The target was a protein annotated as group-specific protein, possibly just one domain of it. Its site was a largely helical surface with neighbouring strand and loop residues, rich in arginine and glutamate.

Target sequence: MIPAQVQVSIDEKAVQKFIEGELEKQINQQLLLVDINKLSELTCMSVRYLEEEILRDPRIRVHERKKNRKRWWLAQPTFKAIEEIVSEW

Starting antibody Fv: VH: QVKLVQSGAEVKKPGASVKVSCKASGYTSTHYVIAWVRQAPGQGLEWIGEILPSTGVTNYAQKFQGRATMTADTSTSTVYMELSSLRSEDTAVYYCARGYHRKHPGYVWGQGTTVTVSS VL: DIQMTQSPSSLSASVGDRVTITCQASQDIRYYLNWYQQKPGKAPKLLIYYASNLESGVPSRFSGSGSGTDYTFTISSLQPEDIATYYCQQDYSSPATFGGGTKVEIK

This is the structural model for those sequences.
Amino acid sequence: MIPAQVQVSIDEKAVQKFIEGELEKQINQQLLLVDINKLSELTCMSVRYLEEEILRDPRIRVHERKKNRKRWWLAQPTFKAIEEIVSEW
Amino acid sequence: QVKLVQSGAEVKKPGASVKVSCKASGYTSTHYVIAWVRQAPGQGLEWIGEILPSTGVTNYAQKFQGRATMTADTSTSTVYMELSSLRSEDTAVYYCARGYHRKHPGYVWGQGTTVTVSS
Amino acid sequence: DIQMTQSPSSLSASVGDRVTITCQASQDIRYYLNWYQQKPGKAPKLLIYYASNLESGVPSRFSGSGSGTDYTFTISSLQPEDIATYYCQQDYSSPATFGGGTKVEIK
């Protein structure tokens, strides 16, 4: 999904960047599902690390959903569970 | 050493409900799922669902969605599975199991609870 | 749901024979496959996890191998106490489905 174009008519790159940042924040807060690639992007963890160290934790596994042989996770509770796991580092 | 102890055998009539308990001991963490699996006489193993006791989050096999309800009481380390609208084909041994953990994959099984549904 | 096709459904072999049981998953399960032994009237017992790892206390005559969709369980030298039904289970995603089982008997 492409972020909405910020409506800035007068010399307002700084205003445009601020609005684009707020729109991306709201879009991410509305995510319902994430796949492995989006999780890798959002966490800065490799796909291999996620598979081996994160996604097998029961707190995350219970939020896994599967369709057409592709795995998805419920976004909000998965993010919360990842925060819990990382806080134990 | 994880140990799971289940409630005793039940005899029920069609249309009734049954609630089986599963008490866990030897756990050092609440980060396990508890799964429920049943086995009809002479048949294989059938996965019913799972619960993460620390949050109460559940997943059910589609066949049992709407009939099975799993709950957890963390203060007593006990999980419950309730199956409603019983039919004779629900006659089976019902097992709870500690489900996947990254460091100890594979199920650790309770002793089983026999549920008989007969008219 | 991932379907697990286990073969054969039953077999009969002599003491000392090599026994092989196979499991095929309907999709790649990335080694998340367990093997269980179940004797009559007892709960299943974990023998092999993550396709090839032997559970503590399990005799070394039991082994597992495979990858992707195809997995194999082997008893290198069948013993009388190995009479049981054996099940595979994928633990890749929920529901964590089981194979149909293989009943092993002595000739």

Binder residues are marked HC (heavy chain) or LC (light chain), and unmarked residues belong to the target. Numbering is sequential along each chain. All structures and binding effects here were computed, not measured. Each candidate was made from the parent, meaning the best design up to that point.

## Candidate 1

The mutations were HC Y32W + HC L52Y + LC Q27S + LC A96L. HC Leu52 had rested against Arg59 and Val62, and LC Gln27 against Arg69, while HC Tyr32 grazed Pro58 and LC Ala96 grazed Arg61. The binder ended up with about the same predicted binding, so the parent stayed.

In a shifted pose, HC Tyr52 hydrogen-bonded to Glu84 and LC Leu96 met Arg61, but LC Ser27 let go of Arg69 and other contacts lapsed. Gains and losses may have cancelled.

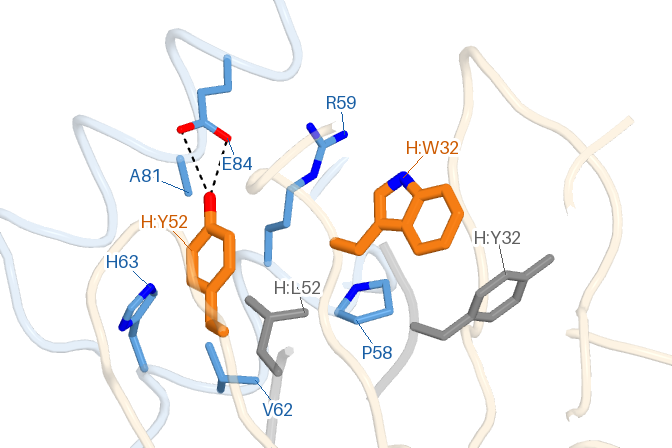
HC L52Y + HC Y32W near Pro58, Arg59, Val62 and Glu84, with old side chains gray, new ones orange and target residues blue. Only one of the repeated predictions is pictured each time, with dashes for its possible hydrogen bonds; the description keeps to bonds found in a majority of the models.

## Candidate 2

In HC Y32T + HC V33R + HC R102S + LC S94T, only HC Arg102 had made a firm contact, a salt bridge to Glu53. Carrying these mutations, the binder formed a far weaker predicted interaction. No reliable pose emerged, so the lost bridge and the added arginine near a basic patch were only suspects.

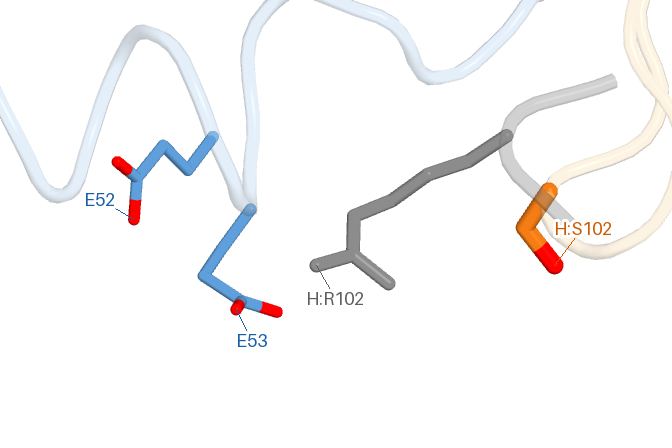
HC R102S near Glu52 and Glu53, with the variant laid onto the parent's pose.

## Candidate 3

HC Y100R replaced a ring that lay against Arg56 and Arg61. The computed verdict was worse binding. HC Arg100 only brushed Pro58, and LC Asp91 lost its hold on Arg56. A positive side chain probably suited this arginine cluster poorly.

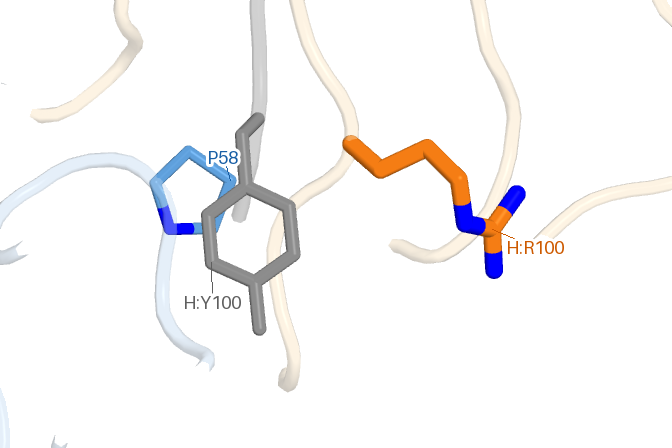
HC Y100R near Pro58, with the parent laid onto the new pose.

## Candidate 4

This candidate combined HC Y100K + LC R30K + LC Y92N + LC S93K. HC Tyr100 had contacted Arg56 and Arg61, LC Arg30 had touched Glu51, and LC Tyr92 had hydrogen-bonded to Arg71. LC Ser93 had skimmed Arg61, Glu64 and Lys66.

Binding-wise, the variant was predicted to be severely impaired. Its pose was uncertain, though swapping aromatic contacts for lysines near basic residues plausibly contributed.

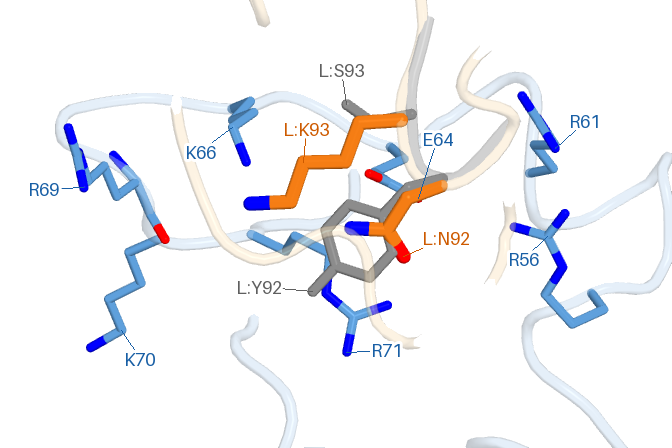
LC Y92N + LC S93K near Arg61, Lys66 and Arg71, laid onto the parent's pose.

## Candidate 5

LC D91S removed a carboxylate that bridged Arg56 and Arg61. Placed in the parent, it shifted predicted binding unfavorably. The serine kept only a backbone hydrogen bond to Arg61, and the binder moved, suggesting that the negative charge had anchored it.

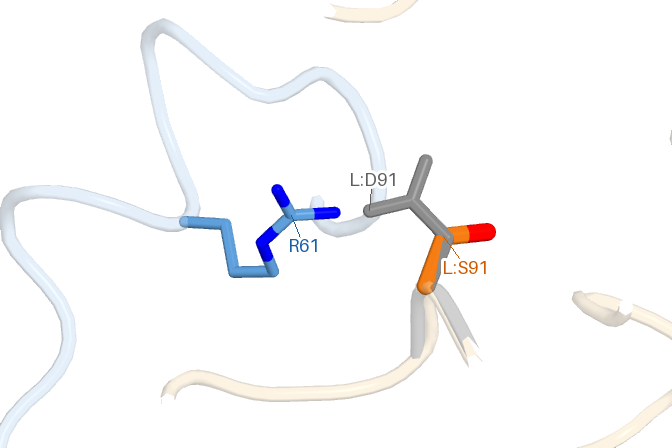
LC D91S near Arg61, with the parent laid onto the new pose.

## Candidate 6

Before HC V57L + HC Y100W + LC R30Y + LC S93D, HC Val57 had touched Val62 and His63, HC Tyr100 had met Arg56 and Arg61, and LC Arg30 had met Glu51. LC Ser93 had made only glancing contacts. Predicted affinity was flagged as down.

LC Asp93 gained a salt bridge to Lys66, but HC Trp100 traded Arg61 for Asp57, and both LC Tyr30 and HC Leu52 lost their packing. The bulkier residues may have caused the accompanying shift in pose.

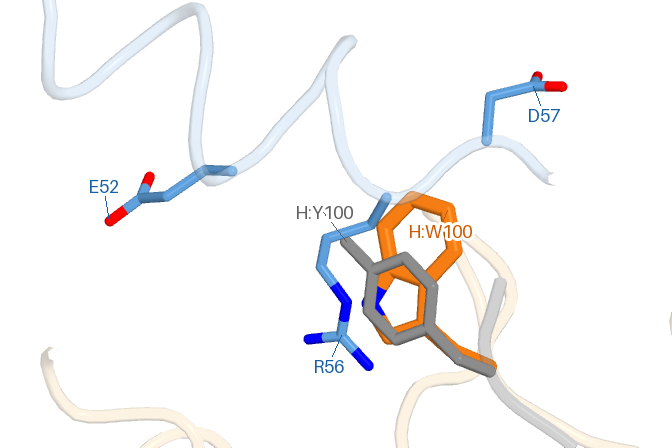
HC Y100W near Glu52, Arg56 and Asp57, with the parent laid onto the new pose.

## Candidate 7

HC L52I + LC Y32S + LC D91S + LC S94G altered, respectively, the leucine on Arg59 and Val62, the tyrosine on Arg56, the aspartate bridging Arg56 and Arg61, and a serine grazing Arg61. The binder ended up with far worse predicted binding and could not be placed confidently. LC D91S had already hurt alone, and the other mutations probably compounded it.

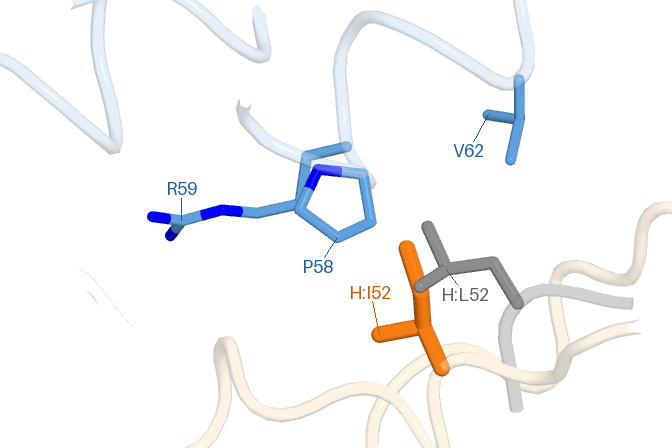
HC L52I near Pro58, Arg59 and Val62.

## Candidate 8

LC Y32H changed the ring lying against Arg56. With it, the modelled interaction was weaker than the parent's. Histidine still reached Arg56, while HC Asn59 lost its hydrogen bond to Arg65. Tyrosine's larger, electron-rich face may be the better partner for arginine.

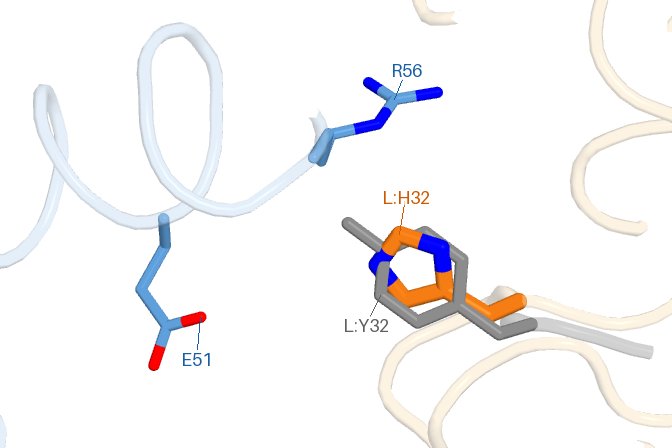
LC Y32H near Glu51 and Arg56.

## Candidate 9

LC Y92D replaced the tyrosine that leaned on Arg71 and hydrogen-bonded to it. The computed verdict was improved binding, and this became the parent. LC Asp92 formed a salt bridge with Lys66, which apparently outweighed both the lost ring and a new close approach of LC Arg30 to the like-charged Arg71.

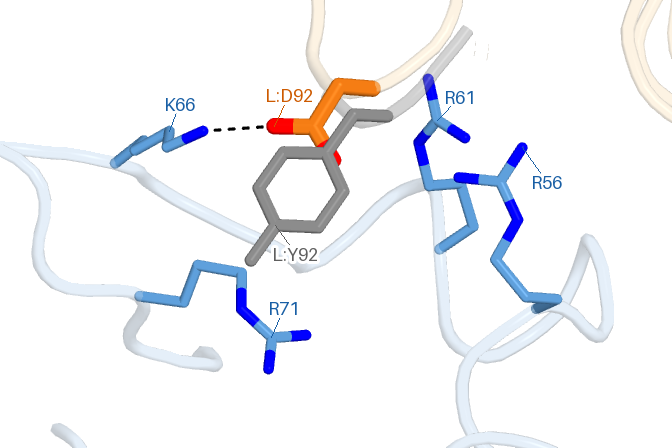
LC Y92D near Arg56, Arg61, Lys66 and Arg71.

## Candidate 10

HC E50V changed a glutamate that only brushed Val62. Predicted binding was heavily impaired. The valine settled against Val62, but the pose moved and HC His31 lost Arg59. The acid may have helped balance the site's positive charge, a role its sparse contacts did not reveal.

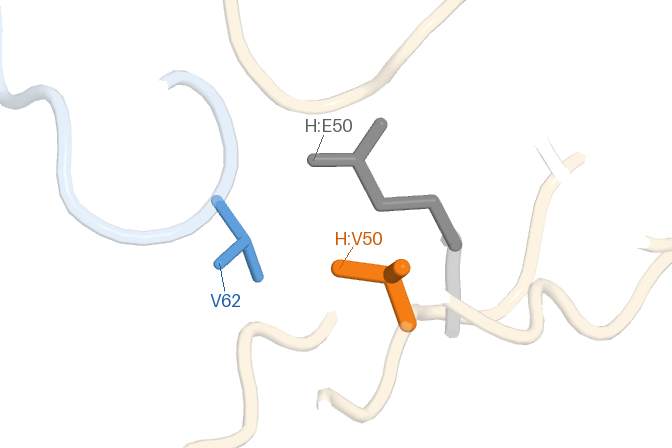
HC E50V near Val62.

## Candidate 11

HC T58A changed a CDR-H2 residue with no persistent target contact. It shifted predicted binding favorably and was carried forward. Alanine made no steady contact either, so the contacts did not explain the gain.

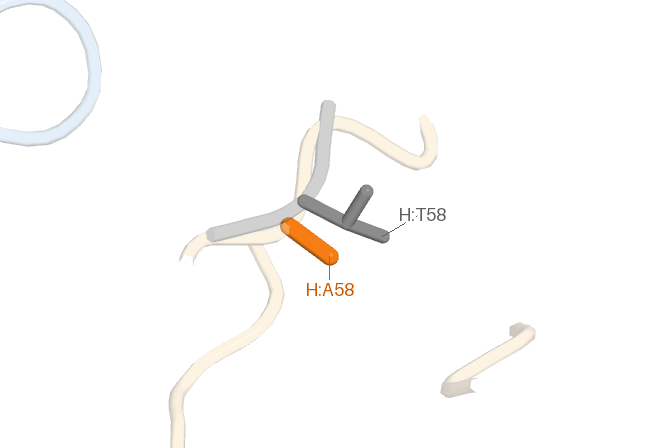
HC T58A, with no target residue close enough to draw.

## Candidate 12

HC V33F enlarged a side chain that just reached Pro58 and Val62. Computed affinity went down. Phenylalanine pressed against Pro58, Arg61 and Val62, but HC Leu52, HC Val57 and HC Asn59 all lost contacts. The rigid ring probably took up too much room.

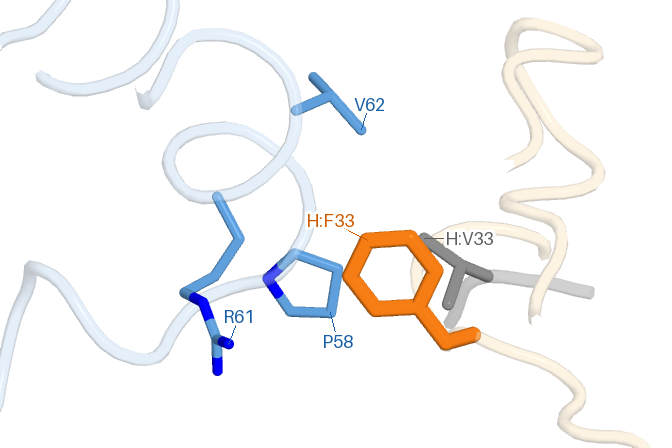
HC V33F near Pro58, Arg61 and Val62.

## Candidate 13

HC H31Y replaced a histidine that lay against Arg59 and hydrogen-bonded to it. The binder ended up far worse in predicted binding. Tyrosine touched Glu84 instead, the pose shifted, and LC contacts with Arg69 disappeared. The compact histidine seemed to help set the binder's orientation.

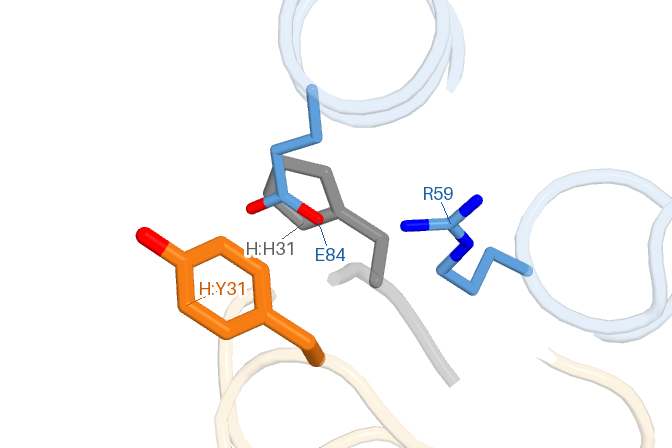
HC H31Y near Arg59 and Glu84, with the parent laid onto the new pose.

## Candidate 14

The mutations were HC L52I + LC R30Y + LC D92Y + LC S94Y. HC Leu52 had covered Pro58, Arg59 and Val62, LC Arg30 and LC Asp92 had formed salt bridges to Glu51 and Lys66 respectively, and LC Ser94 had grazed Arg61.

The modelled interaction was far weaker than the parent's, with no trustworthy pose. Lost charge pairs or crowding could have contributed, but no mutation could be singled out.

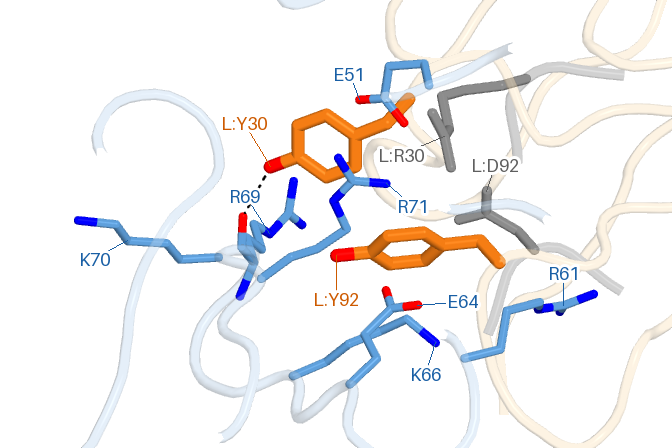
LC D92Y + LC R30Y near Glu51, Lys66 and Arg71.

## Candidate 15

This candidate carried HC V33L + HC G99N + LC D92Y + LC A96D. HC Val33 had skimmed Pro58 and Val62, and LC Asp92 had paired with Lys66, while HC Gly99 and LC Ala96 had no stable contacts. The computed verdict was improved binding, making this the parent.

HC Leu33 fitted against Pro58, Arg61 and Val62, and both LC Asp96 and HC Glu50 formed salt bridges to Arg61. LC Tyr92 hydrogen-bonded to Glu51 and Arg71, while HC Asn99 made no steady contact. Enclosing Arg61 with acids and a side chain slimmer than phenylalanine plausibly helped, though the mutations were not tested separately.

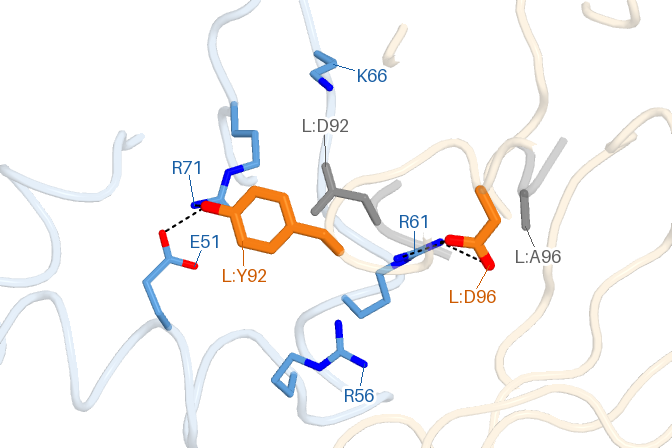
LC D92Y + LC A96D near Glu51, Arg61, Lys66 and Arg71.

## Candidate 16

HC H101E replaced a histidine that, in this parent, hydrogen-bonded to Arg56 and lay against both it and Arg61. Predicted affinity went down. Despite its complementary charge, the glutamate found no lasting partner, so the ring's shape and hydrogen bonding probably mattered more here.

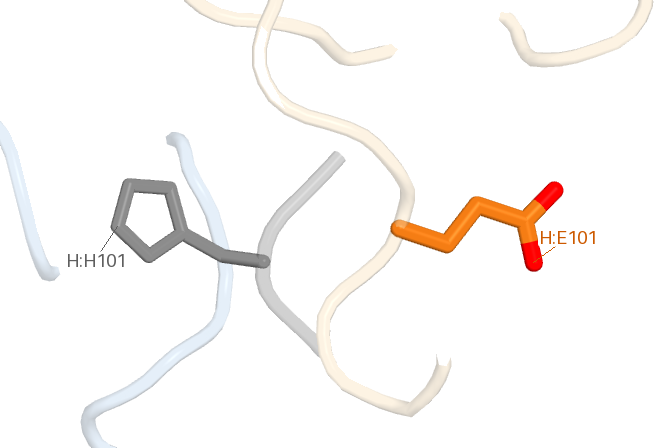
HC H101E, with the parent laid onto the new pose and no target residue close enough to draw.

## Candidate 17

Before HC R102K + LC D91E + LC Y92G + LC S94E, HC Arg102 had paired with Asp57 and LC Asp91 with Arg56. LC Tyr92 had engaged Glu51 and Arg71, and LC Ser94 had contacted Glu64. Together the mutations shifted predicted binding sharply for the worse.

LC Glu91 kept the Arg56 bridge and LC Glu94 gained one to Arg61, but HC Glu50 lost its own. HC Lys102 left Asp57 for Glu53, and LC Gly92 scarcely reached Arg71. The lost ring and disrupted charge pairs probably outweighed the gains.

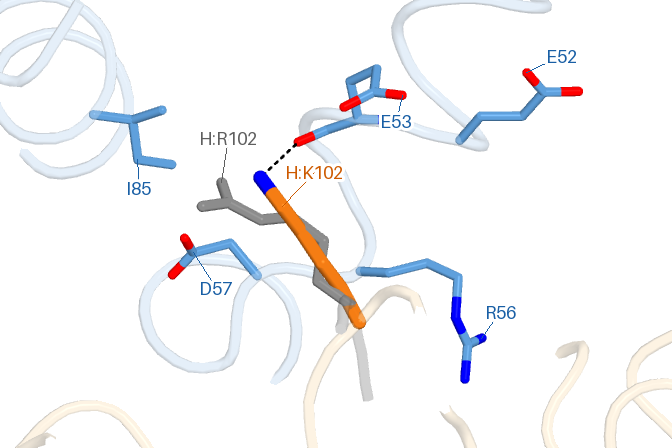
HC R102K near Glu53, Arg56 and Asp57.

## The resulting design

Candidate 15 was the best overall, with far better predicted binding than the start. It carried HC V33L + HC T58A + HC G99N + LC A96D, with LC position 92 back at tyrosine.

Final sequence: VH: QVKLVQSGAEVKKPGASVKVSCKASGYTSTHYLIAWVRQAPGQGLEWIGEILPSTGVANYAQKFQGRATMTADTSTSTVYMELSSLRSEDTAVYYCARNYHRKHPGYVWGQGTTVTVSS VL: DIQMTQSPSSLSASVGDRVTITCQASQDIRYYLNWYQQKPGKAPKLLIYYASNLESGVPSRFSGSGSGTDYTFTISSLQPEDIATYYCQQDYSSPDTFGGGTKVEIK

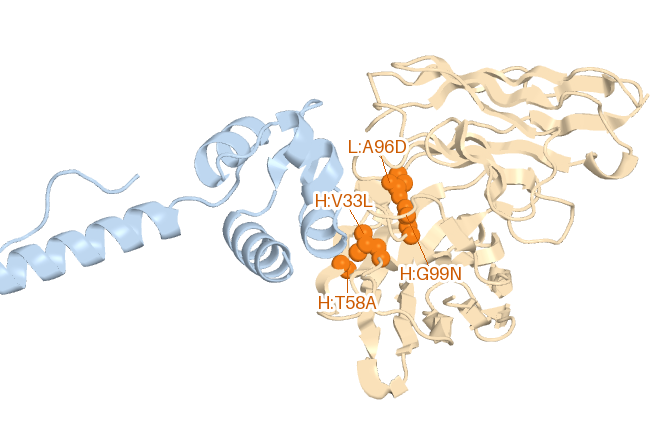
The final complex, with the target pale blue, the binder pale orange and side chains that differ from the start as orange spheres.

The predictions favored well-placed acids and rings around Arg56 and Arg61. LC Asp91, LC Asp96 and HC Glu50 supplied the charge, while LC Tyr32 and HC His101 supplied flat faces, with HC Arg102 pairing with nearby Asp57. The Pro58 and Val62 patch suited medium aliphatic residues at HC 33, 52 and 57, and Arg59 suited histidine at HC 31. LC 92 could use aspartate toward Lys66, which won the direct comparison, or tyrosine toward Glu51 and Arg71, as in the final combination. Alanine was favored at HC 58 for no evident reason.

The predictions disfavored large rings at HC 31 and 33, positive charge at HC 100, and loss of the acids at HC 50 or LC 91. They also argued against adding acids indiscriminately, since even beside these arginines, glutamate could not replace histidine at HC 101.